# Fitting a nanobody to a DUF6916 domain-containing protein

A phenylalanine projects from a β-strand of the target, a DUF6916 domain-containing protein from Oceanospirillaceae. Around its ring lies a site built mostly of strands, where hydrophobic side chains mix with polar and charged ones. The binder is a nanobody of 113 residues. Every structure and binding outcome described here is a computational prediction, not a measurement.

The target sequence, which may be one domain of the protein: MEAITYDSMESLLGQQVTLSDQADNSVRLTISEVERTALDGDDWEAFAVSLEGQDDFRVPQGMYRLTHEAIGSGELFITAHGPTEYQAVISRKR

The starting nanobody: EVQLVESGGGVVQPGGSLRLSCVASRIDSDLGIMAWYRQTPGNQRDWLATILIGGETYYADSVKGRFTVSRDNAKNTVYLQMNSLRPEDTALYYCRDVNDGYWGQGTLVTVSS

Folding the sequences together gives this model.
């Protein structure tokens, strides 16, 4: 069962999630937006998740594990769009 | 499920170049968001580069400016062009679907004088 889906992310809108790296360092990010992308349709589940951090840390772009008690955990690719603004883009073949 | 096959590894001198390929083994499978990693013995796999379906690219700082990821969706293939290679680039290189994939055997790159 995939933990990171459009529905699971939308259900967590406004909540904090834990983002961790391979060394088990972690930060808390807030899900601020979940938006389907143009690729989304019958063949693809495709969406973007906007994540907000705080001024006291920076998340370098790369691969991370996202965890929340309601959904479990999954991997995602994070890009940085500002000092406290991040995005993950998901494209998964249905 | 999609199986991925990495190729193009070999032995090269410092300062040299190699081009790695990553091909989907099933003709009816489209590649998603694809990433390259490398691994040295005793360490976890390190992320190097990601390419989105639309072609946008992202790189780890350690390879930015030297490595270029590209894709040919018609061939279900992703490439990693590696320039200005250094001995520390010696590793087993893997490609992977970021959102749904398995690790293959990888392709070995050795940079040695």
């Amino acid at each position: 069962m995939e933990a990171i889906t459009y529905d699971s992310m939308e259900s967590l809108l406004g909540q904090q999630v834990t983002l961790s790296d391979q060394a088990d360092n972690s930060v808390r990010l807030t899900i601020s937006e979940v938006e389907r992308t143009a690729l989304d349709g019958d063949d693809w589940e495709a969406f973007a998740v906007s994540l907000e951090g705080q001024d006291d840390f920076r998340v370098p772009q790369g691969m991370y594990r996202l965890t929340h008690e309601a959904i479990g955990s999954g991997e995602l690719f994070i890009t940085a769009h500002g000092p406290t603004e991040y995005q993950a883009v998901i494209s998964r073949k249905r | 499920e999609v199986q991925l096959v990495e190729s193009g590894g070999g032995v090269v001198q410092p300062g040299g170049s190699l081009r790695l390929s990553c091909v989907a083994s099933r003709i009816d499978s489209d590649l998603g968001i694809m990433a390259w990693y490398r691994q040295t013995p005793g360490n976890q796999r390190d992320w190097l580069a990601t390419i989105l379906i639309g072609g946008e690219t992202y790189y780890a700082d350690s390879v930015k400016g030297r490595f270029t990821v590209s894709r040919d969706n018609a061939k279900n293939t992703v490439y990693l062009q590696m320039n200005s290679l250094r001995p520390e680039d010696t590793a087993l290189y893997y490609c992977r679907d970021v959102n749904d994939g398995y690790w293959g055997q990888g392709t070995l790159v050795t940079v040695s004088s």

Residues are numbered sequentially along each chain, without an antibody numbering scheme. In the starting model, the binder's Trp47, Thr50 and Tyr58 gather around that phenylalanine, target Phe77. The binder's Ile33 and Asn99 lie against the strand carrying target Ile90 and Ser91, and its Arg96 forms a salt bridge with target Glu75. Each candidate is made from the running best, initially this starting design, and compared with it.

## L31M and Y58I

Binder Leu31, in CDR1, only grazes target Trp44, whereas Tyr58, in CDR2, rests against target Gln61, Phe77 and Thr79. Together, L31M and Y58I likely make the nanobody a looser binder than the running best, and both are dropped.

The candidate has no reliable modelled pose. A branched isoleucine may cover this patch less well than a flat ring, but its effect cannot be separated from that of the methionine.

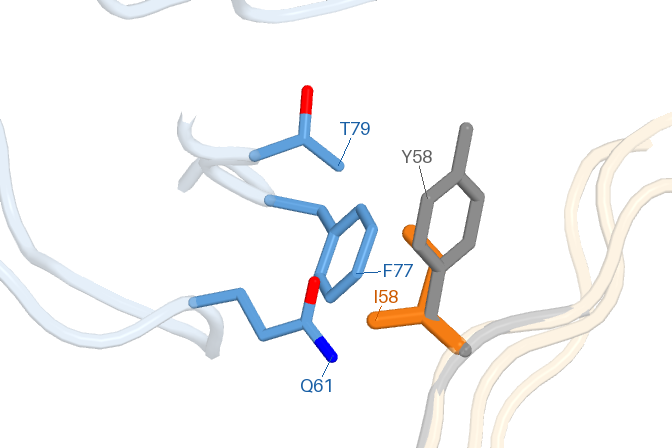
Y58I laid onto the earlier design's pose, with the old side chain in gray, the new one in orange, and target Gln61, Phe77 and Thr79 in blue. Here and below, any dashes link polar atoms that lie close in one sampled model; the text counts only contacts that most of the models share.

## I33H and N99Y

Ile33, in the binder's CDR1, contacts target Val89, Ile90 and Ser91. Asn99, in CDR3, touches target Ile90 and Ser91, hydrogen-bonds to the Ser91 backbone and makes a backbone hydrogen bond to Arg92. In this binder, I33H with N99Y is predicted to boost binding greatly, and the candidate becomes the running best.

His33 stays against target Ser91 and hydrogen-bonds both to it and to the Val89 backbone. Tyr99 keeps the bond to target Arg92, lies against Leu76 and Ile90, and reaches the Phe77 backbone with a hydrogen bond. Elsewhere, binder Asp100 settles against target Arg92, while binder Asp30 eases away from Trp44. Both new rings combine packing with hydrogen bonding to the target's main chain, which plausibly explains the gain, although neither can be credited alone.

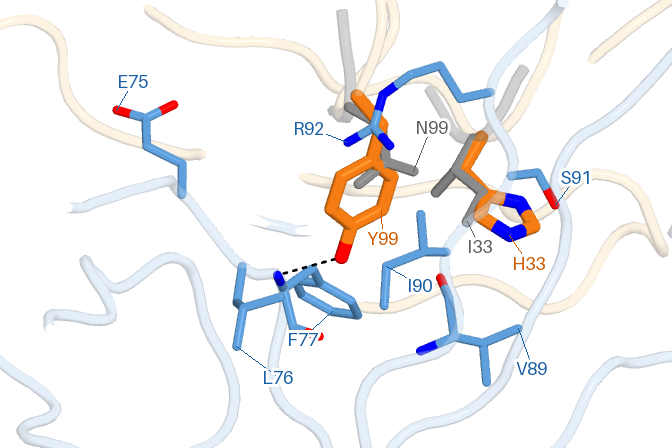
N99Y and I33H with target Glu75 to Phe77 and Val89 to Arg92.

## Y58H and R96S

Y58H puts a smaller ring where binder Tyr58 meets target Gln61, Phe77 and Thr79, and R96S replaces the CDR3 arginine paired with target Glu75. As long as both are included, the binder is expected to underperform the running best by a wide margin. Neither is kept.

No dependable pose emerges. Serine is short and uncharged, so loss of the salt bridge is a reasonable suspect, though this pair alone cannot establish it.

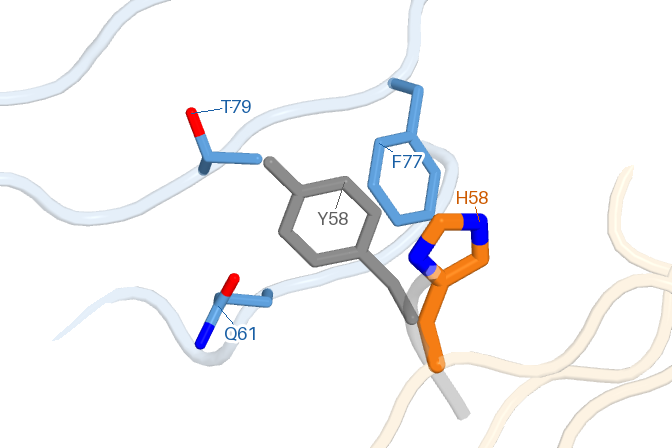
Y58H with target Gln61, Phe77 and Thr79.

## D28E and Y99F

D28E lengthens a CDR1 residue that brushes target Lys93. Y99F removes the hydroxyl from binder Tyr99, which contacts target Leu76, Ile90 and Arg92 and bonds to the Phe77 backbone. What the pair does, basically, is reduce predicted binding sharply, so it is set aside.

The candidate cannot be placed on the target with confidence. Phenylalanine keeps the ring but cannot make the hydroxyl's hydrogen bond, which suggests that this bond matters. D28E may also contribute.

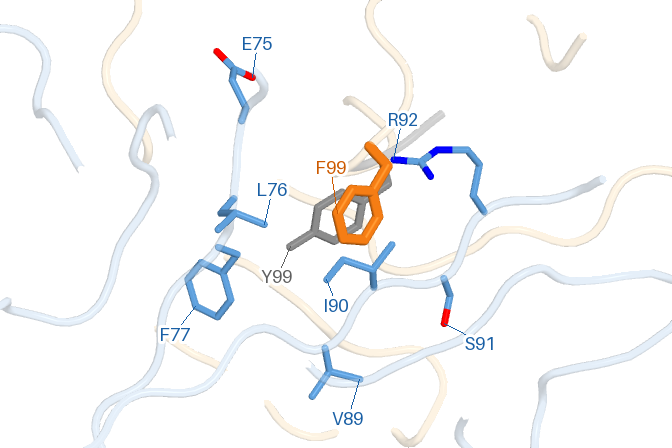
Y99F laid onto the earlier design's pose, near target Leu76, Phe77, Ile90 and Arg92.

## D97K and Y99E

In CDR3, D97K reverses the charge of a residue in slight contact with target Ser91, and Y99E puts a carboxylate where the tyrosine lies against target Leu76 and Ile90. These substitutions likely make the nanobody a far looser binder than the running best, which stays as it is.

The binding geometry is uncertain. Burying a charge against hydrophobic side chains is generally costly, but the reversal at position 97 could also disturb the loop.

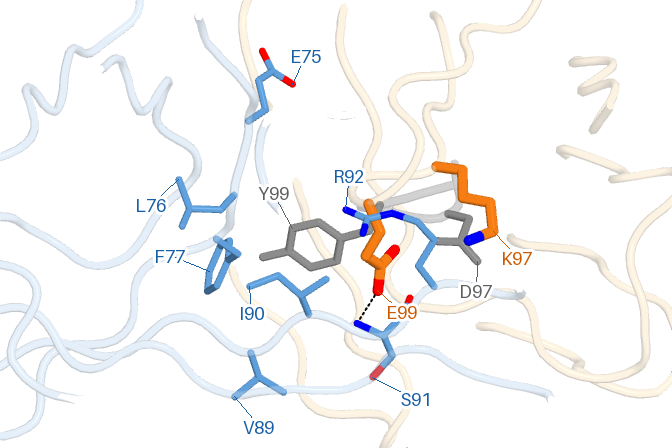
Y99E and D97K with target Glu75 to Phe77 and Val89 to Arg92.

## Y99W

Y99W alone enlarges the binder ring that sits against target Leu76 and Ile90 and bonds to the Phe77 backbone. In this binder, the substitution strongly reduces computed binding and is discarded.

No convincing pose remains. Because the substitution stands alone, it indicates that aromatic character is not enough here. The indole may be too wide, or may present its hydrogen-bond donor in an unsuitable direction.

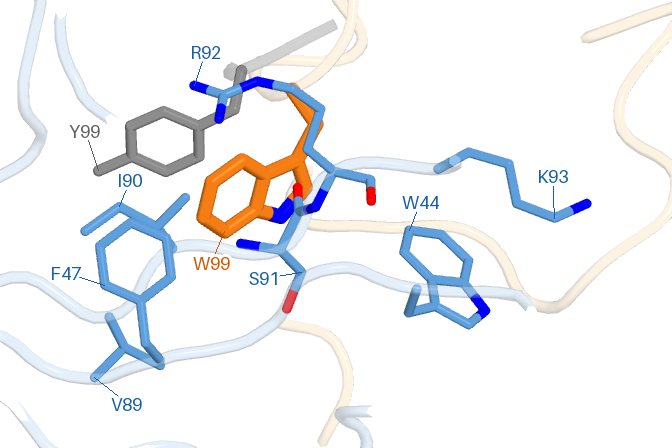
Y99W laid onto the earlier design's pose, with target Trp44, Phe47 and Val89 to Lys93.

## D100Y

Binder Asp100, in CDR3, leans on target Arg92. As long as D100Y is included, the binder is predicted to fall far short of the running best, so aspartate stays.

The model offers no trustworthy new contacts. A bulky ring may not fit beside target Arg92, or it may displace the binder's neighbouring Tyr99.

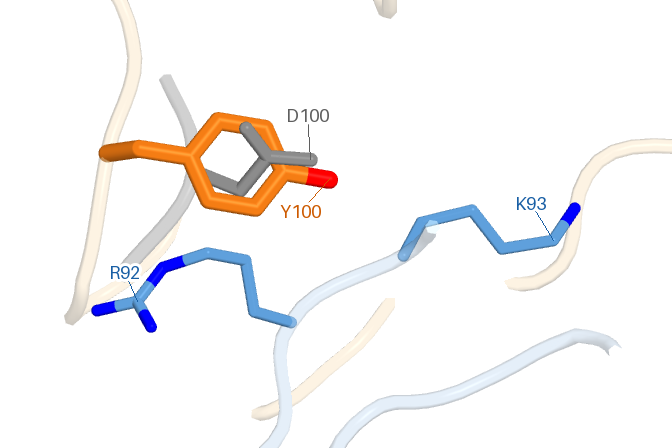
D100Y laid onto the earlier design's pose, beside target Arg92 and Lys93.

## G32R

Binder Gly32, in CDR1, makes only glancing contact with target Trp44. What G32R does, in the prediction, is reduce binding severely, and it is not adopted.

There is no firm pose to explain the loss. Glycine fits tight spaces and permits unusual backbone angles, so arginine may crowd the interface or reshape the loop that carries His33.

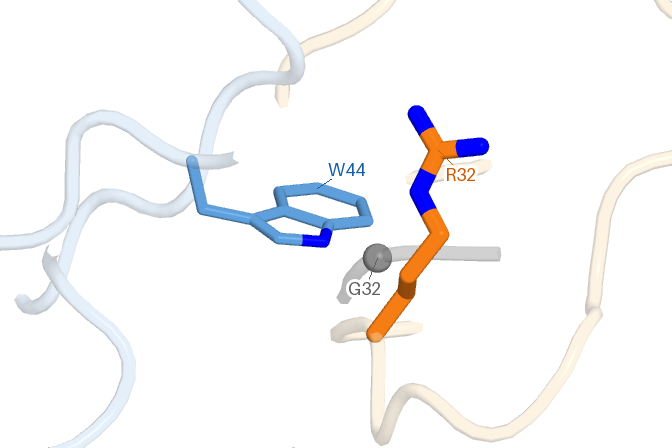
G32R beside target Trp44.

## T50F and Y99N

T50F enlarges a CDR2 residue touching target Phe77. Y99N restores the original asparagine in place of the tyrosine that spans target Leu76, Phe77, Ile90 and Arg92. The pair likely makes the binder looser than the running best and is not carried forward.

Phe50 contacts target Met63 as well as Phe77, while binder Tyr37 loses Met63. Asn99 retains target Ile90 and Arg92 but gives up Leu76 and the Phe77 backbone bond. Binder Asp30 regains target Trp44, and His33 adds contacts with target Val89 and Ser91. Losing the tyrosine's reach probably outweighs these additions, but the separate effect of Phe50 is unknown.

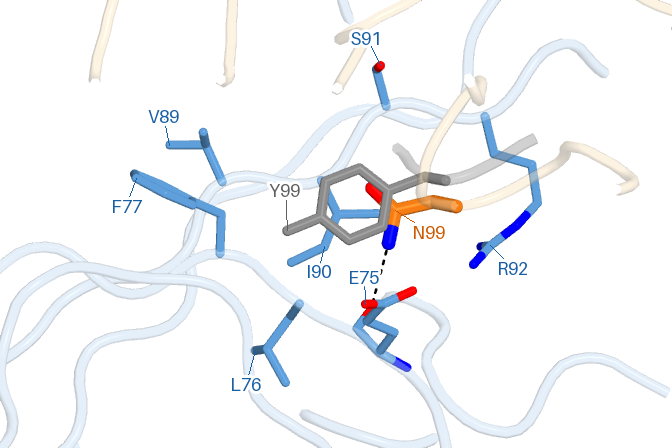
Y99N near target Leu76, Phe77, Ile90 and Arg92.

## S29D and D30E

In the binder's CDR1, Ser29 has no lasting target contact, and Asp30 now only skims target Trp44 and Lys93. In this binder, S29D with D30E boosts predicted binding, giving a new running best.

Glu30 hydrogen-bonds to target Trp44 and forms a salt bridge with Lys93, presumably because the extra methylene brings its carboxylate within reach. Asp29 has no steady partner in this model, but its charge may help near the lysine, so the credit stays with the pair.

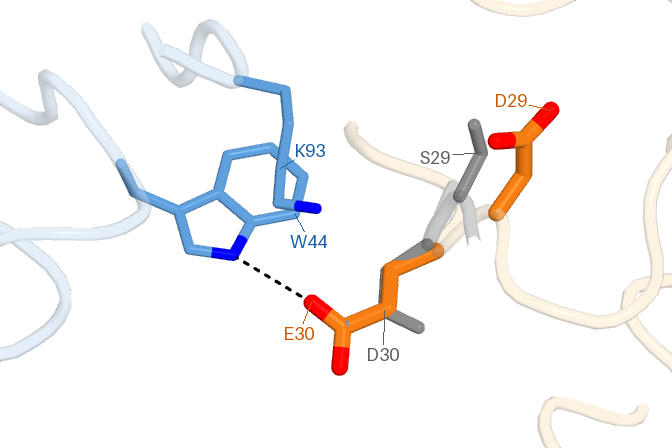
D30E and S29D with target Trp44 and Lys93.

## D97L

Binder Asp97 lies at the margin of the interface, just touching target Ser91. As long as D97L is included, the binder is expected to underperform the running best, and the substitution is dropped.

Leu97 finds no steady target contact. The salt bridge to target Lys93 passes from binder Glu30 to Asp29, which also approaches the like-charged target Asp43, and binder Tyr37 loses target Met63. These scattered shifts suggest that Asp97 helps position the binder indirectly.

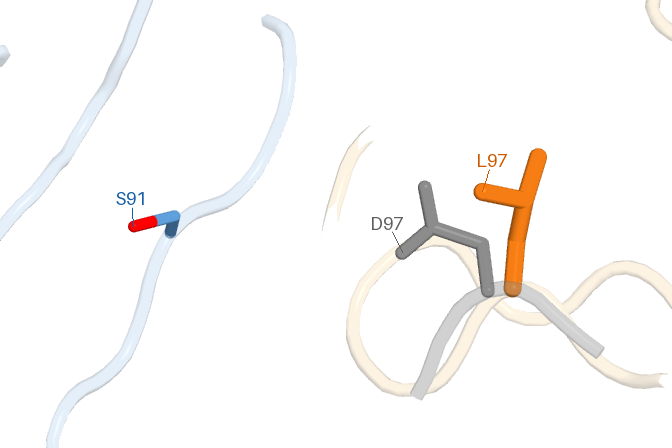
D97L beside target Ser91.

## Y99I

Y99I puts a branched aliphatic side chain where binder Tyr99 meets target Leu76 and Ile90 and bonds to the Phe77 backbone. What it does, basically, is reduce modelled binding steeply, so tyrosine stays.

The candidate has no well-defined pose. Isoleucine is hydrophobic but shorter and unable to hydrogen-bond through its side chain. Taken with the other substitutions here, this suggests that the position rewards tyrosine's shape and polar tip together.

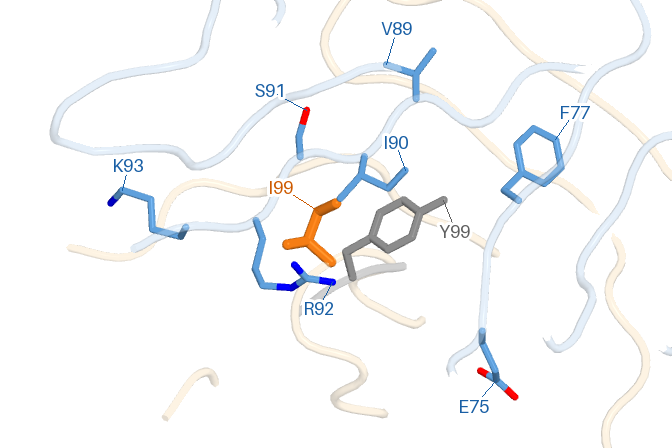
Y99I laid onto the earlier design's pose, with target Glu75, Phe77 and Val89 to Lys93.

## D100N

D100N exchanges the binder carboxylate resting on target Arg92 for an amide of similar size. It likely makes the nanobody a tighter binder than the running best, and it is carried forward.

Asn100 lies against target Lys93 and hydrogen-bonds to its backbone, while binder Glu30 loses its salt bridge to that lysine. Unlike aspartate, asparagine can donate a side-chain hydrogen bond, and it does so without tyrosine's bulk. That combination may explain the preference.

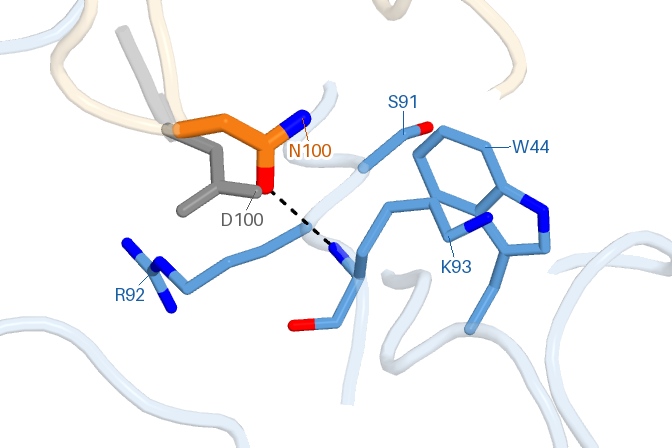
D100N with target Trp44, Ser91, Arg92 and Lys93.

## G54D

Binder Gly54, in CDR2, has no persistent contact with the target. In this binder, G54D does not appreciably alter predicted binding, and the running best keeps glycine.

Asp54 also finds no partner. The position apparently lies far enough from the target to accept a charge without gain or penalty.

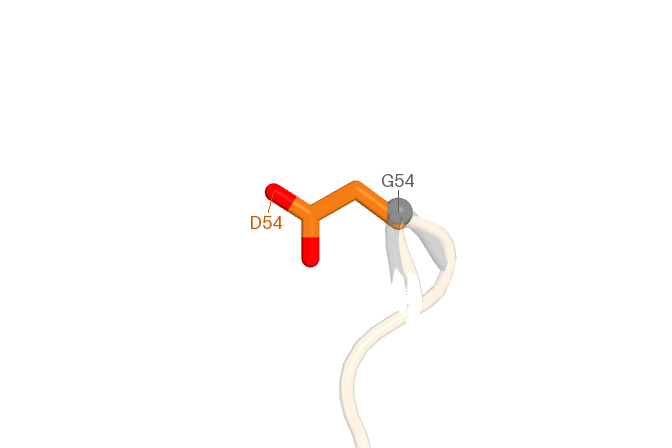
G54D, with no target residue close enough to be drawn.

## T50Y

Binder Thr50 offers a small side chain to the ring of target Phe77. As long as T50Y is included, the binder is predicted to outbind the running best, and this candidate takes its place.

Tyr50 still contacts Phe77. Binder Tyr37 loses target Met63, and binder Trp47 and Tyr59 lose their contacts with target Gln61. A broader aromatic face may suit the phenylalanine, but the contacts alone do not explain the gain. This idea is compatible with the earlier T50F candidate, which also lacks Tyr99.

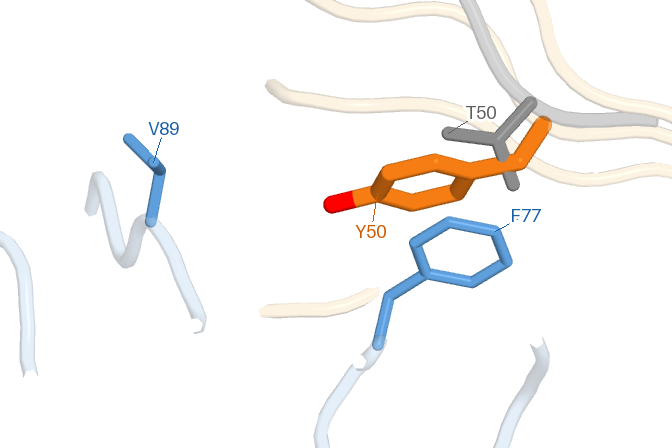
T50Y with target Phe77 and Val89.

## Y58H

Y58H now appears alone, replacing the binder tyrosine against target Gln61, Phe77 and Thr79. What it does, basically, is leave computed binding about as it was, so Tyr58 is retained.

His58 touches the same residues and adds a hydrogen bond to Gln61. Binder Glu30, Trp47 and Leu52 gain contacts with target Lys93, Gln61 and Val89, respectively. Either ring seems adequate here. This points to R96S as the likelier cause of the large predicted loss when the two are paired, although the surrounding design has since changed.

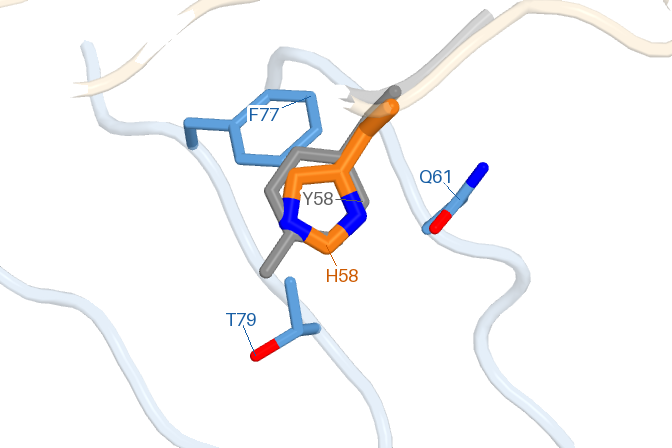
Y58H beside target Gln61, Phe77 and Thr79.

## Y50N

Y50N replaces the binder ring against target Phe77 with a small amide. It likely makes the binder looser than the running best and is not kept.

Asn50 still touches Phe77. Binder His33 gains contact with that ring but loses its packing and hydrogen bond with target Ser91, while binder Tyr59 recovers its backbone bond to target Gln61. As with threonine, a small side chain probably covers Phe77 less well than tyrosine does.

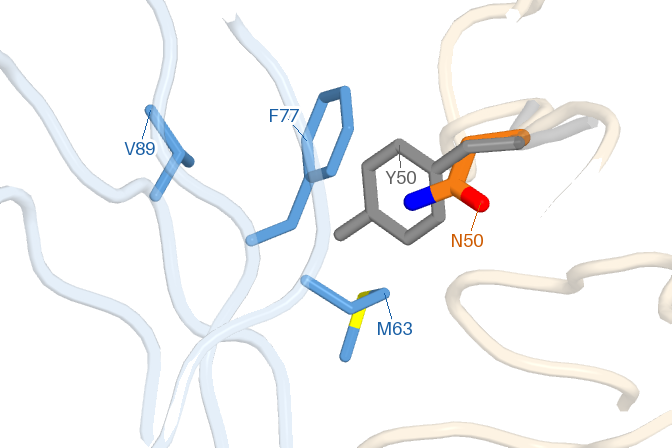
Y50N with target Met63, Phe77 and Val89.

## The resulting design

The best design overall carries S29D, D30E, I33H, T50Y, N99Y and D100N. It is predicted to bind far better than the starting nanobody, and its interface is modelled with confidence.

Its sequence: EVQLVESGGGVVQPGGSLRLSCVASRIDDELGHMAWYRQTPGNQRDWLAYILIGGETYYADSVKGRFTVSRDNAKNTVYLQMNSLRPEDTALYYCRDVYNGYWGQGTLVTVSS

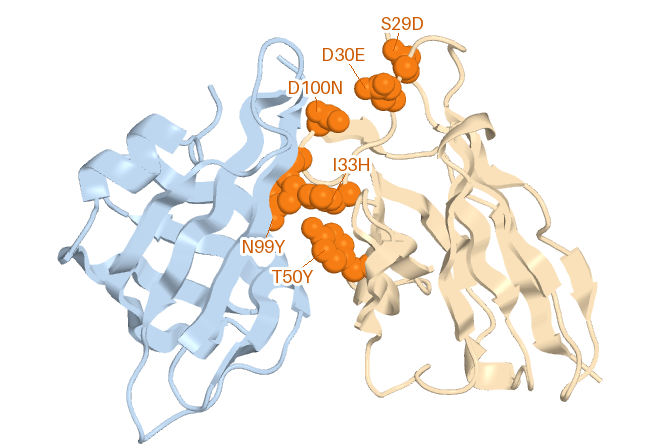
The whole final complex, with the target in pale blue, the binder in pale orange and the side chains that differ from the start as orange spheres.

## What this target wants from a binder

The predictions favor side chains that pack against the target's strands while hydrogen-bonding to them. The clearest case is tyrosine at binder position 99, which covers target Leu76 and Ile90 and bonds to the Phe77 backbone. Binder His33, introduced with it, engages target Ser91, and a compact amide at position 100 reaches the backbone of target Lys93.

Around target Phe77, the models favor aromatic binder residues: Trp47, tyrosine at 50, and tyrosine or histidine at 58. Polar contacts complete the final interface, with binder Arg96 paired to target Glu75, binder Asp29 to target Lys93, and binder Glu30 hydrogen-bonded to target Trp44.

The predictions argue against replacing the binder's Tyr99, even with another ring, and against arginine at 32, tyrosine at 100, leucine at 97 or a small polar residue at 50. With less certainty, they also argue against giving up the salt bridge made by binder Arg96.